Side-chain swaps in a minibinder against a kinase-like protein from Gigaspora margarita

The starting design is a 71-residue minibinder whose three helices lie against a largely helical kinase-like protein from Gigaspora margarita, possibly a single domain of it. All structures and binding outcomes here are computed predictions, not measurements.

Target sequence: MTSDSTNSNTLTDGRPSFMDPQSLKNPTYKHTTKSDIYSYGVILWEISSGHKPFPTLKRIQIAIKIYNGEREQPIKDTPPEYVELYKRCWDDEPDNRPKIEEILDFFKSYTLKKPSEGSLEKENIFKFYGHNQFRKVIY

Starting binder sequence: MKLSPEELFLIRVQRFLKFIKARPDDDEESEKELDKIIKEIEKDLLKFISKVYPNWGINIIKRYKKKKKKQ

In silico complex, binder last:
Amino acid sequence: MTSDSTNSNTLTDGRPSFMDPQSLKNPTYKHTTKSDIYSYGVILWEISSGHKPFPTLKRIQIAIKIYNGEREQPIKDTPPEYVELYKRCWDDEPDNRPKIEEILDFFKSYTLKKPSEGSLEKENIFKFYGHNQFRKVIY
Amino acid sequence: MKLSPEELFLIRVQRFLKFIKARPDDDEESEKELDKIIKEIEKDLLKFISKVYPNWGINIIKRYKKKKKKQ
């Protein structure tokens, strides 16, 4: 408590909660598209929880937890599919993380409720929702 | 044609990440903009998840402490 004045010196920039754990383990690790997917997973968890990850921990404590493979726990009422999605996103191994198109397809299947017609359904969705505008922003 | 809610949600998440990567320093205007982007992301997600999971959507709203922001 008496050292709370140093809390203003904790770096709020580059929060370890969103950092690819590969970057924490190897300072020369180059950021990749899969590093962004890791951050997506943390954001998805944050939305379900209503608060920032590890809200009582300092930056260095969060980095140690992420480095060791620790993650925030699922919120009790979160749909299992949503939990599975963000856990894939924040997997320690980049090759296990989904591509951005898989994340989009996941959320589109919520709206349509018929994911088993995926190939034809995906093509119709892209034509209907302005696929070119989506690509210009994401890619 | 207009983008779907799911596409808008992911576009805003991507803009959030690009914004963080483009800002080497933390400043007050950047934090206000990040807060704005986060709230838009939440609104977009809630728009389509409430259709499929209405109870979950209600619980997310409860967690976000609705007293702070009145229009």
């Amino acid at each position: 408590m008496t050292s709370d004045s140093t809390n203003s010196n904790t770096l709020t920039d580059g929060r370890p909660s969103f950092m690819d754990p590969q970057s924490l383990k190897n300072p020369t690790y180059k950021h990749t598209t899969k590093s962004d997917i890791y951050s997506y997973g943390v954001i998805l968890w944050e939305i379900s929880s209503g608060h920032k990850p590890f809200p009582t921990l300092k930056r260095i404590q969060i980095a140690i937890k992420i480095y060791n493979g620790e993650r925030e726990q699922p919120i009790k009422d979160t749909p299992p599919e949503y939990v599975e999605l963000y856990k894939r996103c924040w997997d320690d191994e980049p090759d296990n993380r989904p591509k951005i198109e898989e994340i989009l397809d996941f959320f589109k299947s919520y709206t349509l409720k018929k994911p088993s017609e995926g190939s034809l359904e995906k093509e119709n969705i892209f034509k209907f929702y302005g696929h070119n505008q989506f690509r210009k922003v994401i890619y | 044609m207009k983008l779907s809610p799911e596409e808008l949600f992911l576009i805003r998440v991507q803009r959030f990440l690009k914004f963080i990567k483009a800002r080497p320093d933390d400043d007050e205007e950047s934090e206000k903009e990040l807060d704005k982007i986060i709230k838009e992301i939440e609104k977009d997600l809630l728009k389509f998840i409430s259709k499929v999971y209405p109870n979950w959507g209600i619980n997310i709203i409860k967690r976000y402490k609705k007293k702070k922001k009145k229009q």

The binder's first helix lays Phe9, Leu10, Val13, Phe16 and Leu17 along a hydrophobic surface that includes the target's Tyr40, Ile43, Leu44, Ile47 and Phe107. Salt bridges flank this strip, from binder Glu7 to target Lys108 and from binder Lys21 to target Asp36. The second helix covers target Phe107 and Tyr110, while the third meets the surface around target Ser48 and Asp77. Every swap below is made in the binder, and each variant is built on and compared with the best design so far.

1. The first variant combines Ile20Val and Arg63Lys. Ile20 has no lasting contact, whereas Arg63 hydrogen-bonds to the target's Ser48 backbone, touches Ser49 and forms a salt bridge with Asp77. Predicted affinity is lower. The variant cannot be placed reliably on the target, so contacts offer no explanation.

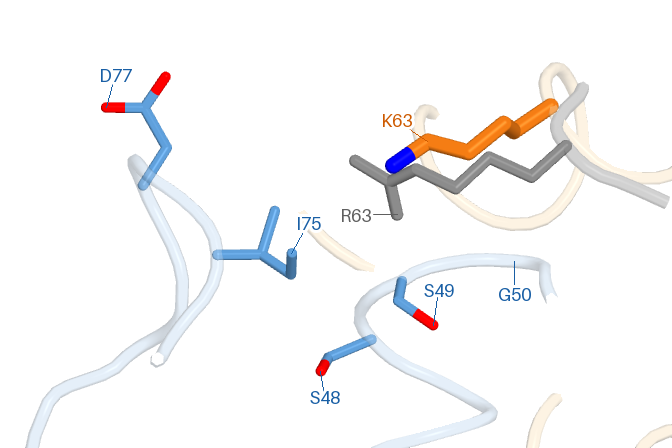
Arg63Lys near target Ser48, Ser49 and Asp77, with the old side chain gray, the new one orange and target residues blue. The close-ups each come from a single predicted structure, whose polar contacts are dashed; a bond that most other predictions lack is treated as absent in the text.

2. Val52Glu, at a residue resting against target Tyr110, is paired with Arg63Lys. Predicted affinity decreases sharply. The binding position is again uncertain; placing a charge against an aromatic ring may add to any cost of losing the arginine.

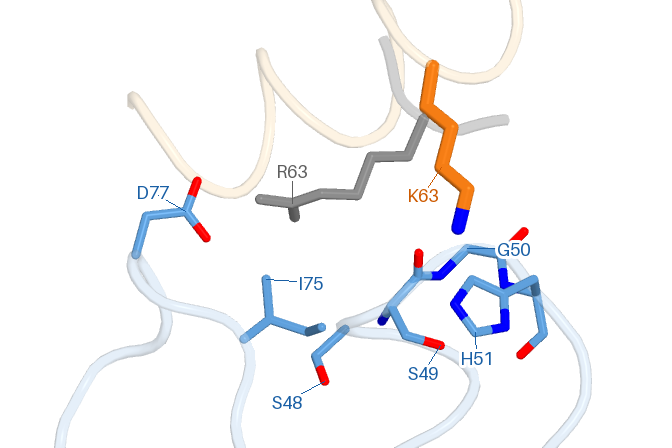
Arg63Lys laid onto the earlier design's pose, near target Ser48, Ser49 and Asp77.

3. Gln14Met and Glu42Ala replace marginal contacts: Gln14 grazes target Tyr40 and Val137, and Glu42 grazes Ile47. The calculation strongly favors this variant, which becomes the best design so far. Met14 lies against target Phe134, while Ala42 still only brushes Ile47. Both swaps remove polar groups beside hydrophobic surface, which may ease burial, but their contributions cannot be separated.

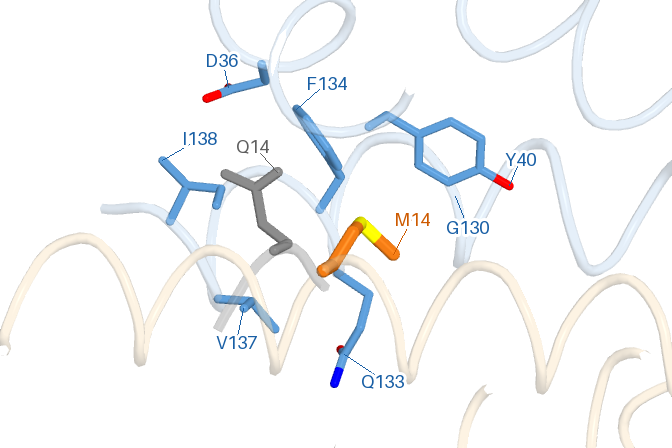
Gln14Met among target Tyr40, Phe134, Val137 and Ile138.

4. Arg15Gln changes a first-helix residue with no persistent target contact. Predicted affinity increases, and the swap is kept. Gln15 makes no lasting contact either, but the binder shifts: Leu10 and Met14 reach target Ile100, and Tyr64 hydrogen-bonds to the target's Ile47 backbone. The benefit appears to be indirect.

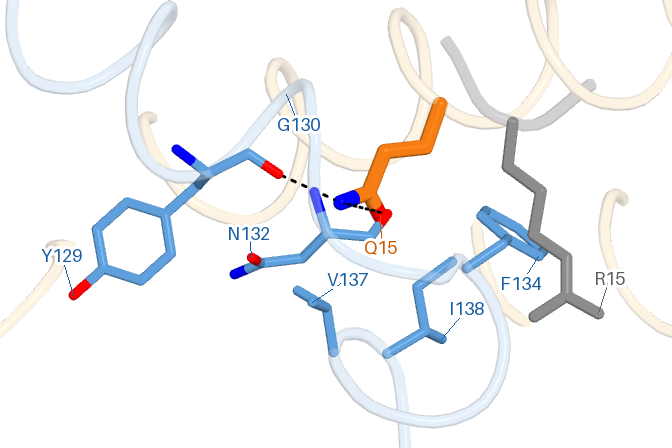
Arg15Gln near target Tyr129, Phe134 and Val137.

5. Phe16Trp enlarges a ring that sits against target Ile43. Predicted affinity is much lower. Trp16 finds no stable contact, and the displaced binder loses the links from Ile38 and Tyr64 to target Ile47. The indole is probably too bulky for this site.

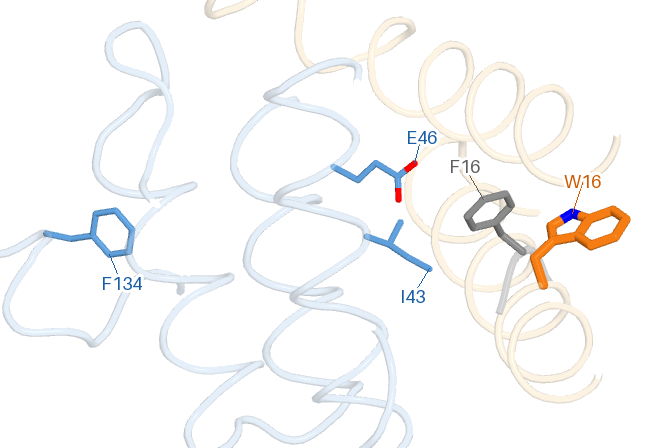
Phe16Trp near target Ile43, Glu46 and Phe134.

6. Trp56Phe is combined with Arg63Lys. Trp56 covers target Asp77, Thr78, Pro79 and Tyr82, and Arg63 bridges to the same Asp77. The variant is disfavored by the calculation. Phe56 exchanges Asp77 for Ser48, Lys63 makes neither salt bridge nor hydrogen bond, and binder Asn59 loses its bond to Asp77. Releasing this target carboxylate is a plausible cost.

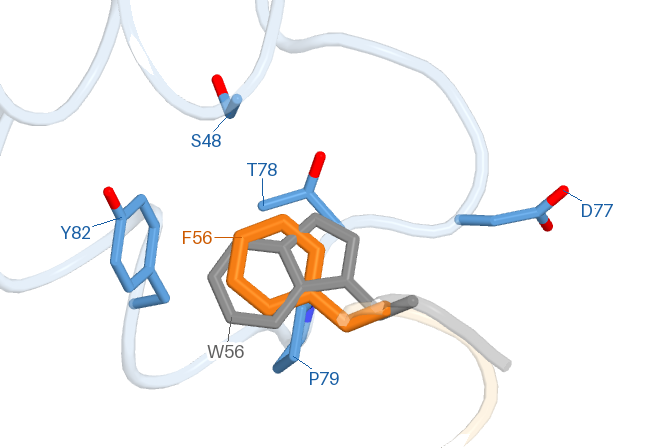
Trp56Phe beside target Ser48, Asp77, Pro79 and Tyr82.

7. Glu7Met and Ile38Val come next. Glu7 touches target Leu104 and pairs with Lys108; Ile38 meets target Glu46 and Ile47. Predicted affinity decreases substantially. Met7 retains only Leu104 and Val38 only Glu46, and the binder shifts. Losing a salt bridge together with a hydrophobic contact probably loosens both helices.

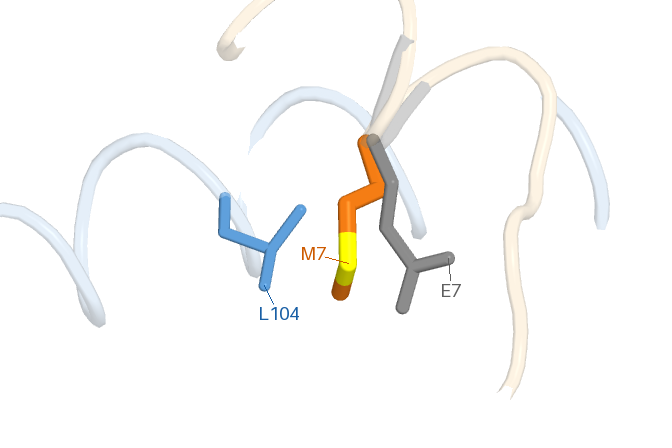
Glu7Met near target Leu104, with the old binder laid onto the new pose.

8. Glu6Tyr and Tyr53Phe alter hydrogen-bonding residues. Glu6 bonds to target Thr111 beside Phe107 and Lys108, while Tyr53 bonds to target Glu81 and touches Pro79 and Tyr110. Predicted affinity is lower. Tyr6 adds contact with Leu104, but both hydrogen bonds disappear, as does binder Glu7's bridge to Lys108. Extra aromatic surface apparently cannot repay these polar losses.

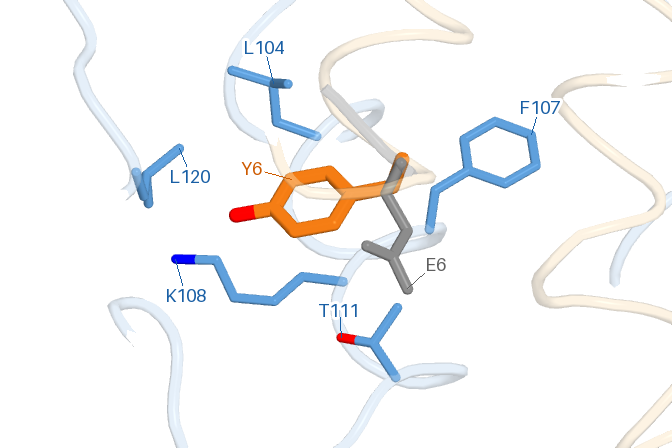
Glu6Tyr near target Leu104, Phe107, Lys108 and Thr111.

9. Ser4Trp, at a loop residue just within reach of target Lys108, accompanies Trp56Phe over target Pro79 and Tyr82. The calculation disfavors the pair. Trp4 leans on Lys108, but Phe56 again leaves Asp77, and binder Met14 leaves target Ile100. The smaller ring may fill its site less well, though neither swap is isolated.

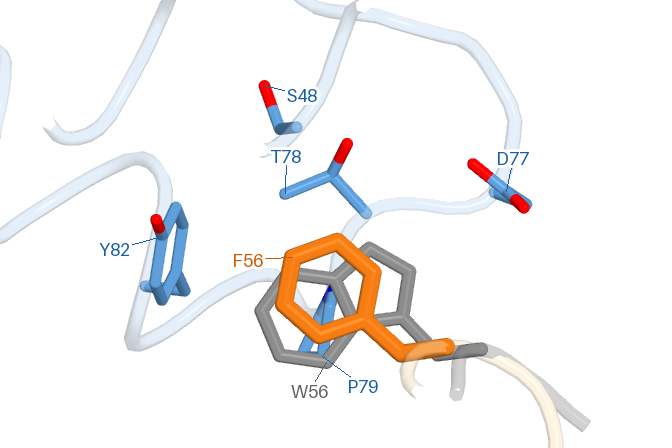
Trp56Phe among target Ser48, Thr78, Pro79 and Tyr82.

10. Glu6Gln neutralizes the residue bonded to target Thr111, and Gln15Tyr replaces one without a lasting contact. Predicted affinity decreases. Gln6 stays against Phe107 and Lys108 without the hydrogen bond, and Tyr15 finds no steady partner. The binder slips, losing the Ile100 contacts and Ile47 backbone bond gained in variant 4, which may explain the decline.

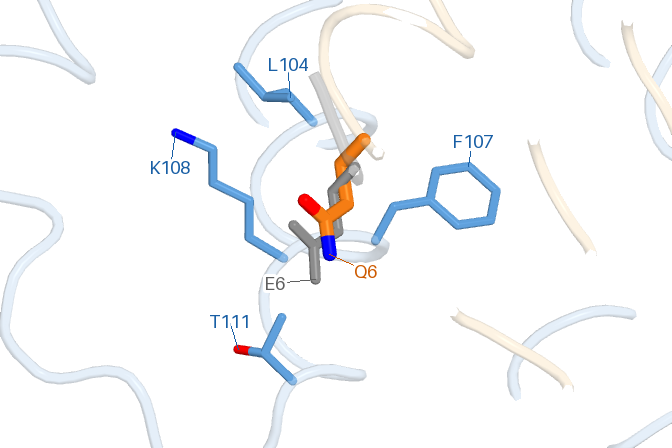
Glu6Gln near target Phe107, Lys108 and Thr111.

11. Tyr64His and Lys67Arg lie in the third helix. Tyr64 hydrogen-bonds to the target backbone at Glu46 and Ile47, and Lys67 at Gly50. Predicted affinity is higher, so both swaps are carried forward. His64 keeps the Ile47 bond and nestles against that residue. Arg67 keeps the Gly50 bond, touches target His51 and adds a salt bridge to Glu46. Its broad guanidinium group may serve backbone and carboxylate at once, despite the like charge of target Lys52 nearby, although His64 may share the credit.

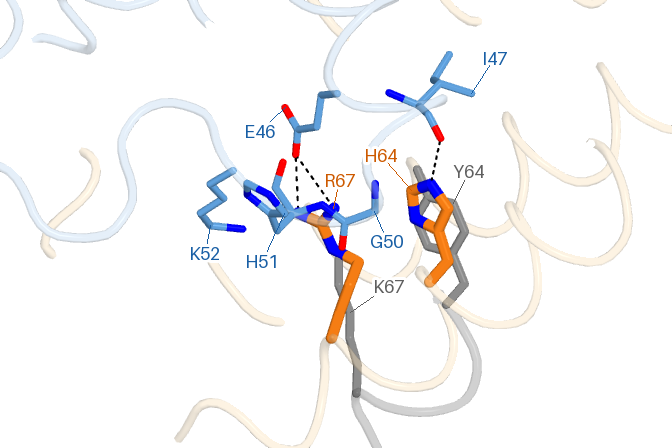
Lys67Arg and Tyr64His near target Glu46, Ile47, Gly50 and Lys52.

12. Val13Ile enlarges a residue touching target Tyr40 and Ile43, while Glu31Leu replaces one that forms salt bridges with target Arg15 and Lys52. This variant's predicted affinity is lower. Ile13 keeps the same neighbors, but Leu31 has no stable partner. The missing charge is the likelier cause, though the first helix also leaves target Ile100.

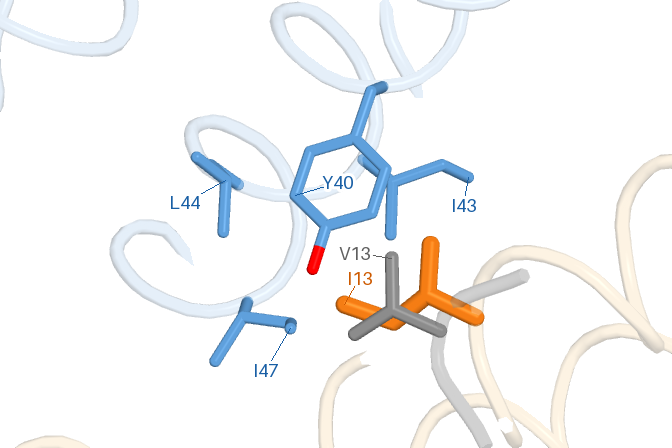
Val13Ile among target Tyr40, Ile43, Leu44 and Ile47.

13. Lys21Tyr is tried with Arg63Lys. Lys21 hydrogen-bonds to target His31 and pairs with Asp36; Arg63 links target Ser48 and Asp77. The combination is disfavored by the calculation. Lys63 preserves the arginine's contacts here, while Tyr21 hydrogen-bonds to His31 and Asp36. A neutral hydroxyl may be a poor substitute for the lost salt bridge.

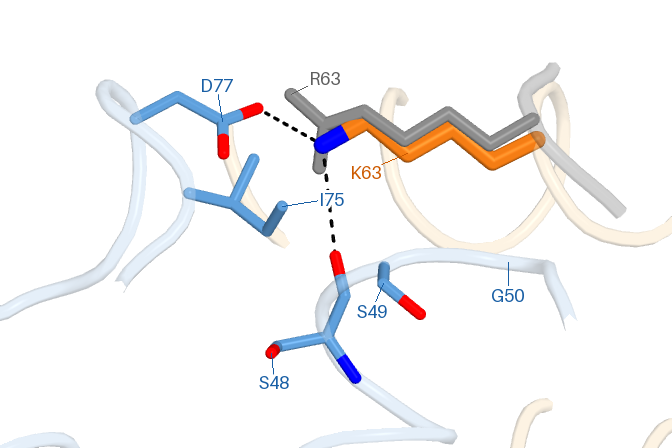
Arg63Lys beside target Ser48, Ser49 and Asp77.

14. Glu31Asp shortens the acid that pairs with target Arg15 and Lys52. Predicted affinity is essentially unchanged, and the swap is not kept. Asp31 still bridges to Arg15 but merely touches Lys52. Alongside the leucine variant, this suggests that charge matters more here than length.

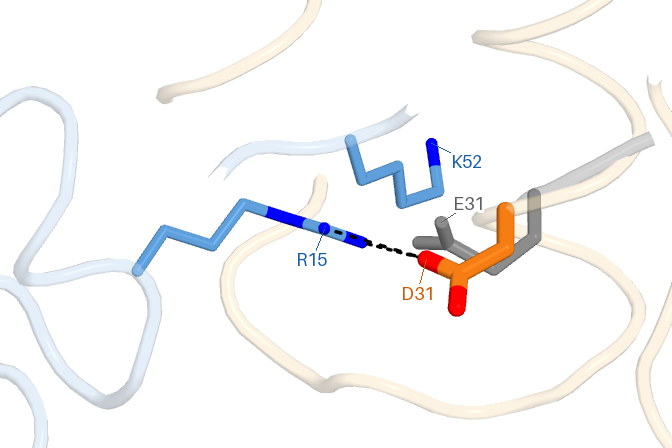
Glu31Asp with target Arg15 and Lys52.

15. Ile20Val and Arg63Lys are retested now that Ile20 touches target Arg15, Phe18 and Ile43, with Arg63 still holding Ser48 and Asp77. Again, predicted affinity decreases. Val20 no longer reaches Ile43, and Lys63 keeps its salt bridge but loses the Ser48 backbone bond. Either loss could be responsible.

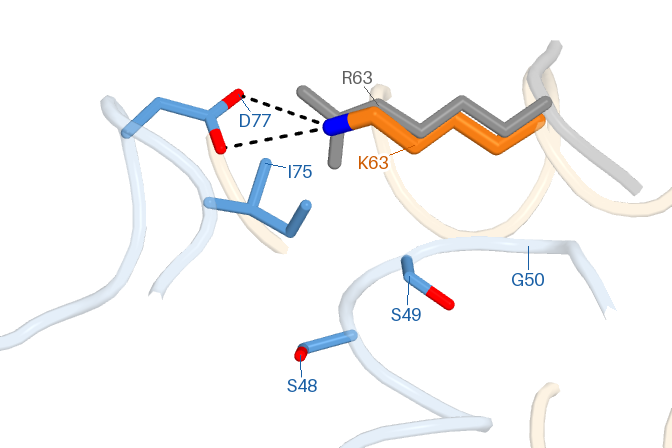
Arg63Lys near target Ser48, Gly50 and Asp77.

16. Leu17Ile changes a residue lying on target Asp36, Ser39 and Tyr40, and Asn59Lys one hydrogen-bonded to target Asp77. Predicted affinity is lower. Ile17 adds Ile43 and Lys59 forms a salt bridge with Asp77, but binder Trp56 loses its contact and Arg63 its bridge there. The new contacts seem not to repay those lost.

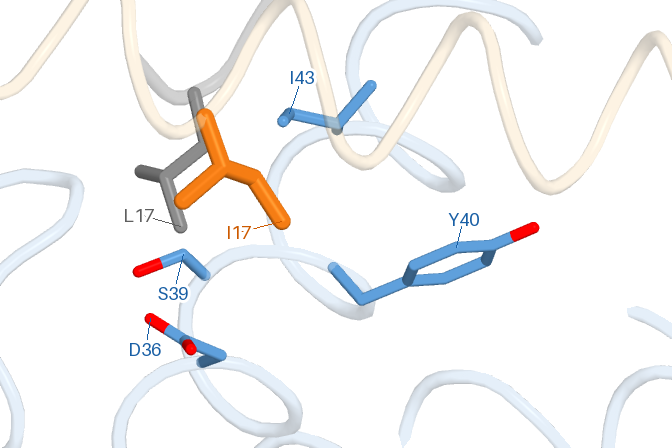
Leu17Ile among target Asp36, Ser39, Tyr40 and Ile43.

17. Phe9Ala removes the ring set among target Leu44, Ile47 and Phe107, while Asn59Lys again alters a partner of Asp77. The calculation strongly disfavors this variant. Lys59 makes its salt bridge, but Ala9 has no lasting contact and the binder moves. Because the previous variant shares Lys59 and declines less, the emptied hydrophobic site is probably the main cost.

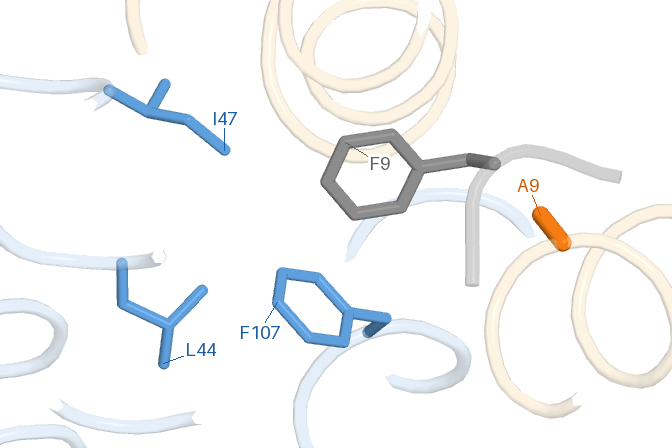
Phe9Ala near target Leu44, Ile47 and Phe107.

18. Ile11Glu replaces a residue touching target Val137, and Asp25Asn a loop residue that touches target Arg15 and pairs with Arg59. Predicted affinity stays about the same, and neither swap is kept. Glu11 has no steady contact, while Asn25 loses the salt bridge and makes a backbone hydrogen bond with Arg15. The lost contacts appear peripheral, or are offset by small rearrangements.

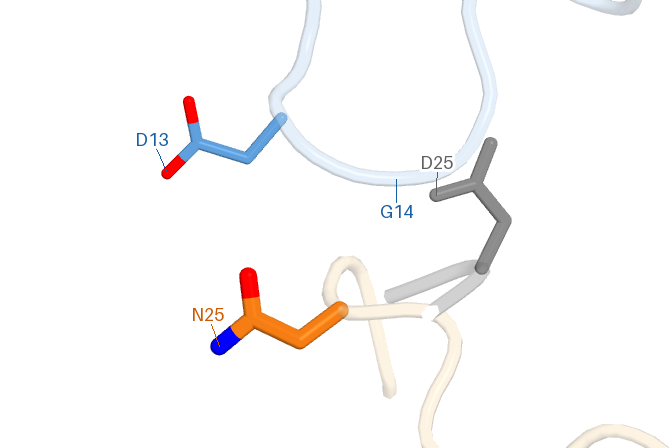
Asp25Asn near target Asp13 and Gly14, with the old binder laid onto the new pose.

The best design overall is variant 11, carrying Gln14Met, Arg15Gln, Glu42Ala, Tyr64His and Lys67Arg. Its predicted affinity is much higher than that of the starting design, and its interface is modelled with confidence.

Final binder sequence: MKLSPEELFLIRVMQFLKFIKARPDDDEESEKELDKIIKEIAKDLLKFISKVYPNWGINIIKRHKKRKKKQ

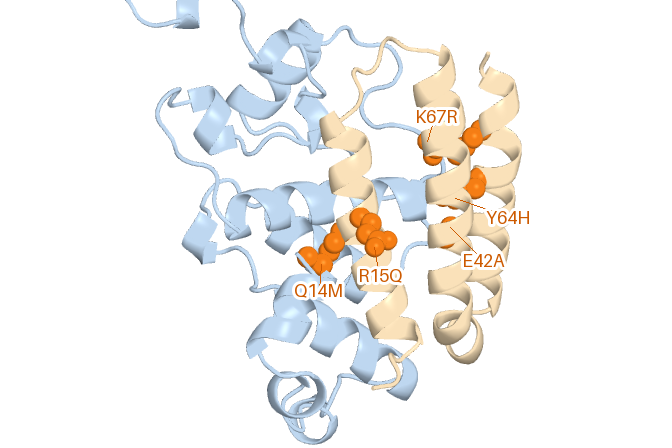
The final complex, with the target pale blue, the binder pale orange and side chains that differ from the start as orange spheres.

Against this target, the predictions favor a closely fitted hydrophobic first helix. Phe9 fills the site among target Leu44, Ile47 and Phe107; Leu10 and Met14 reach target Ile100; and Val13, Phe16, Leu17 and Ile20 cover the surface around target Tyr40 and Ile43. Elsewhere, they favor Ala42 beside target Ile47, nonpolar Val52, and the large rings of Tyr53 and Trp56 near target Pro79. Glutamine is preferred to arginine at binder position 15, despite making no lasting contact.

Around this core, the predictions favor complementary charges: binder Glu6 and Glu7 near target Lys108, Lys21 opposite target Asp36, and either acid at position 31 facing target Arg15. In the third helix, Asn59 and Arg63 engage target Asp77, while His64 and Arg67 bind exposed backbone near target Glu46. Binder positions 11 and 25 appear more tolerant.

The predictions argue against shrinking Phe9, enlarging Phe16, or exchanging salt bridges for hydrophobic bulk. Every variant with lysine at position 59 or 63, or phenylalanine at 56, is also disfavored. Most of these preferences rest on paired swaps, so they are firmer for the combinations than for any one residue.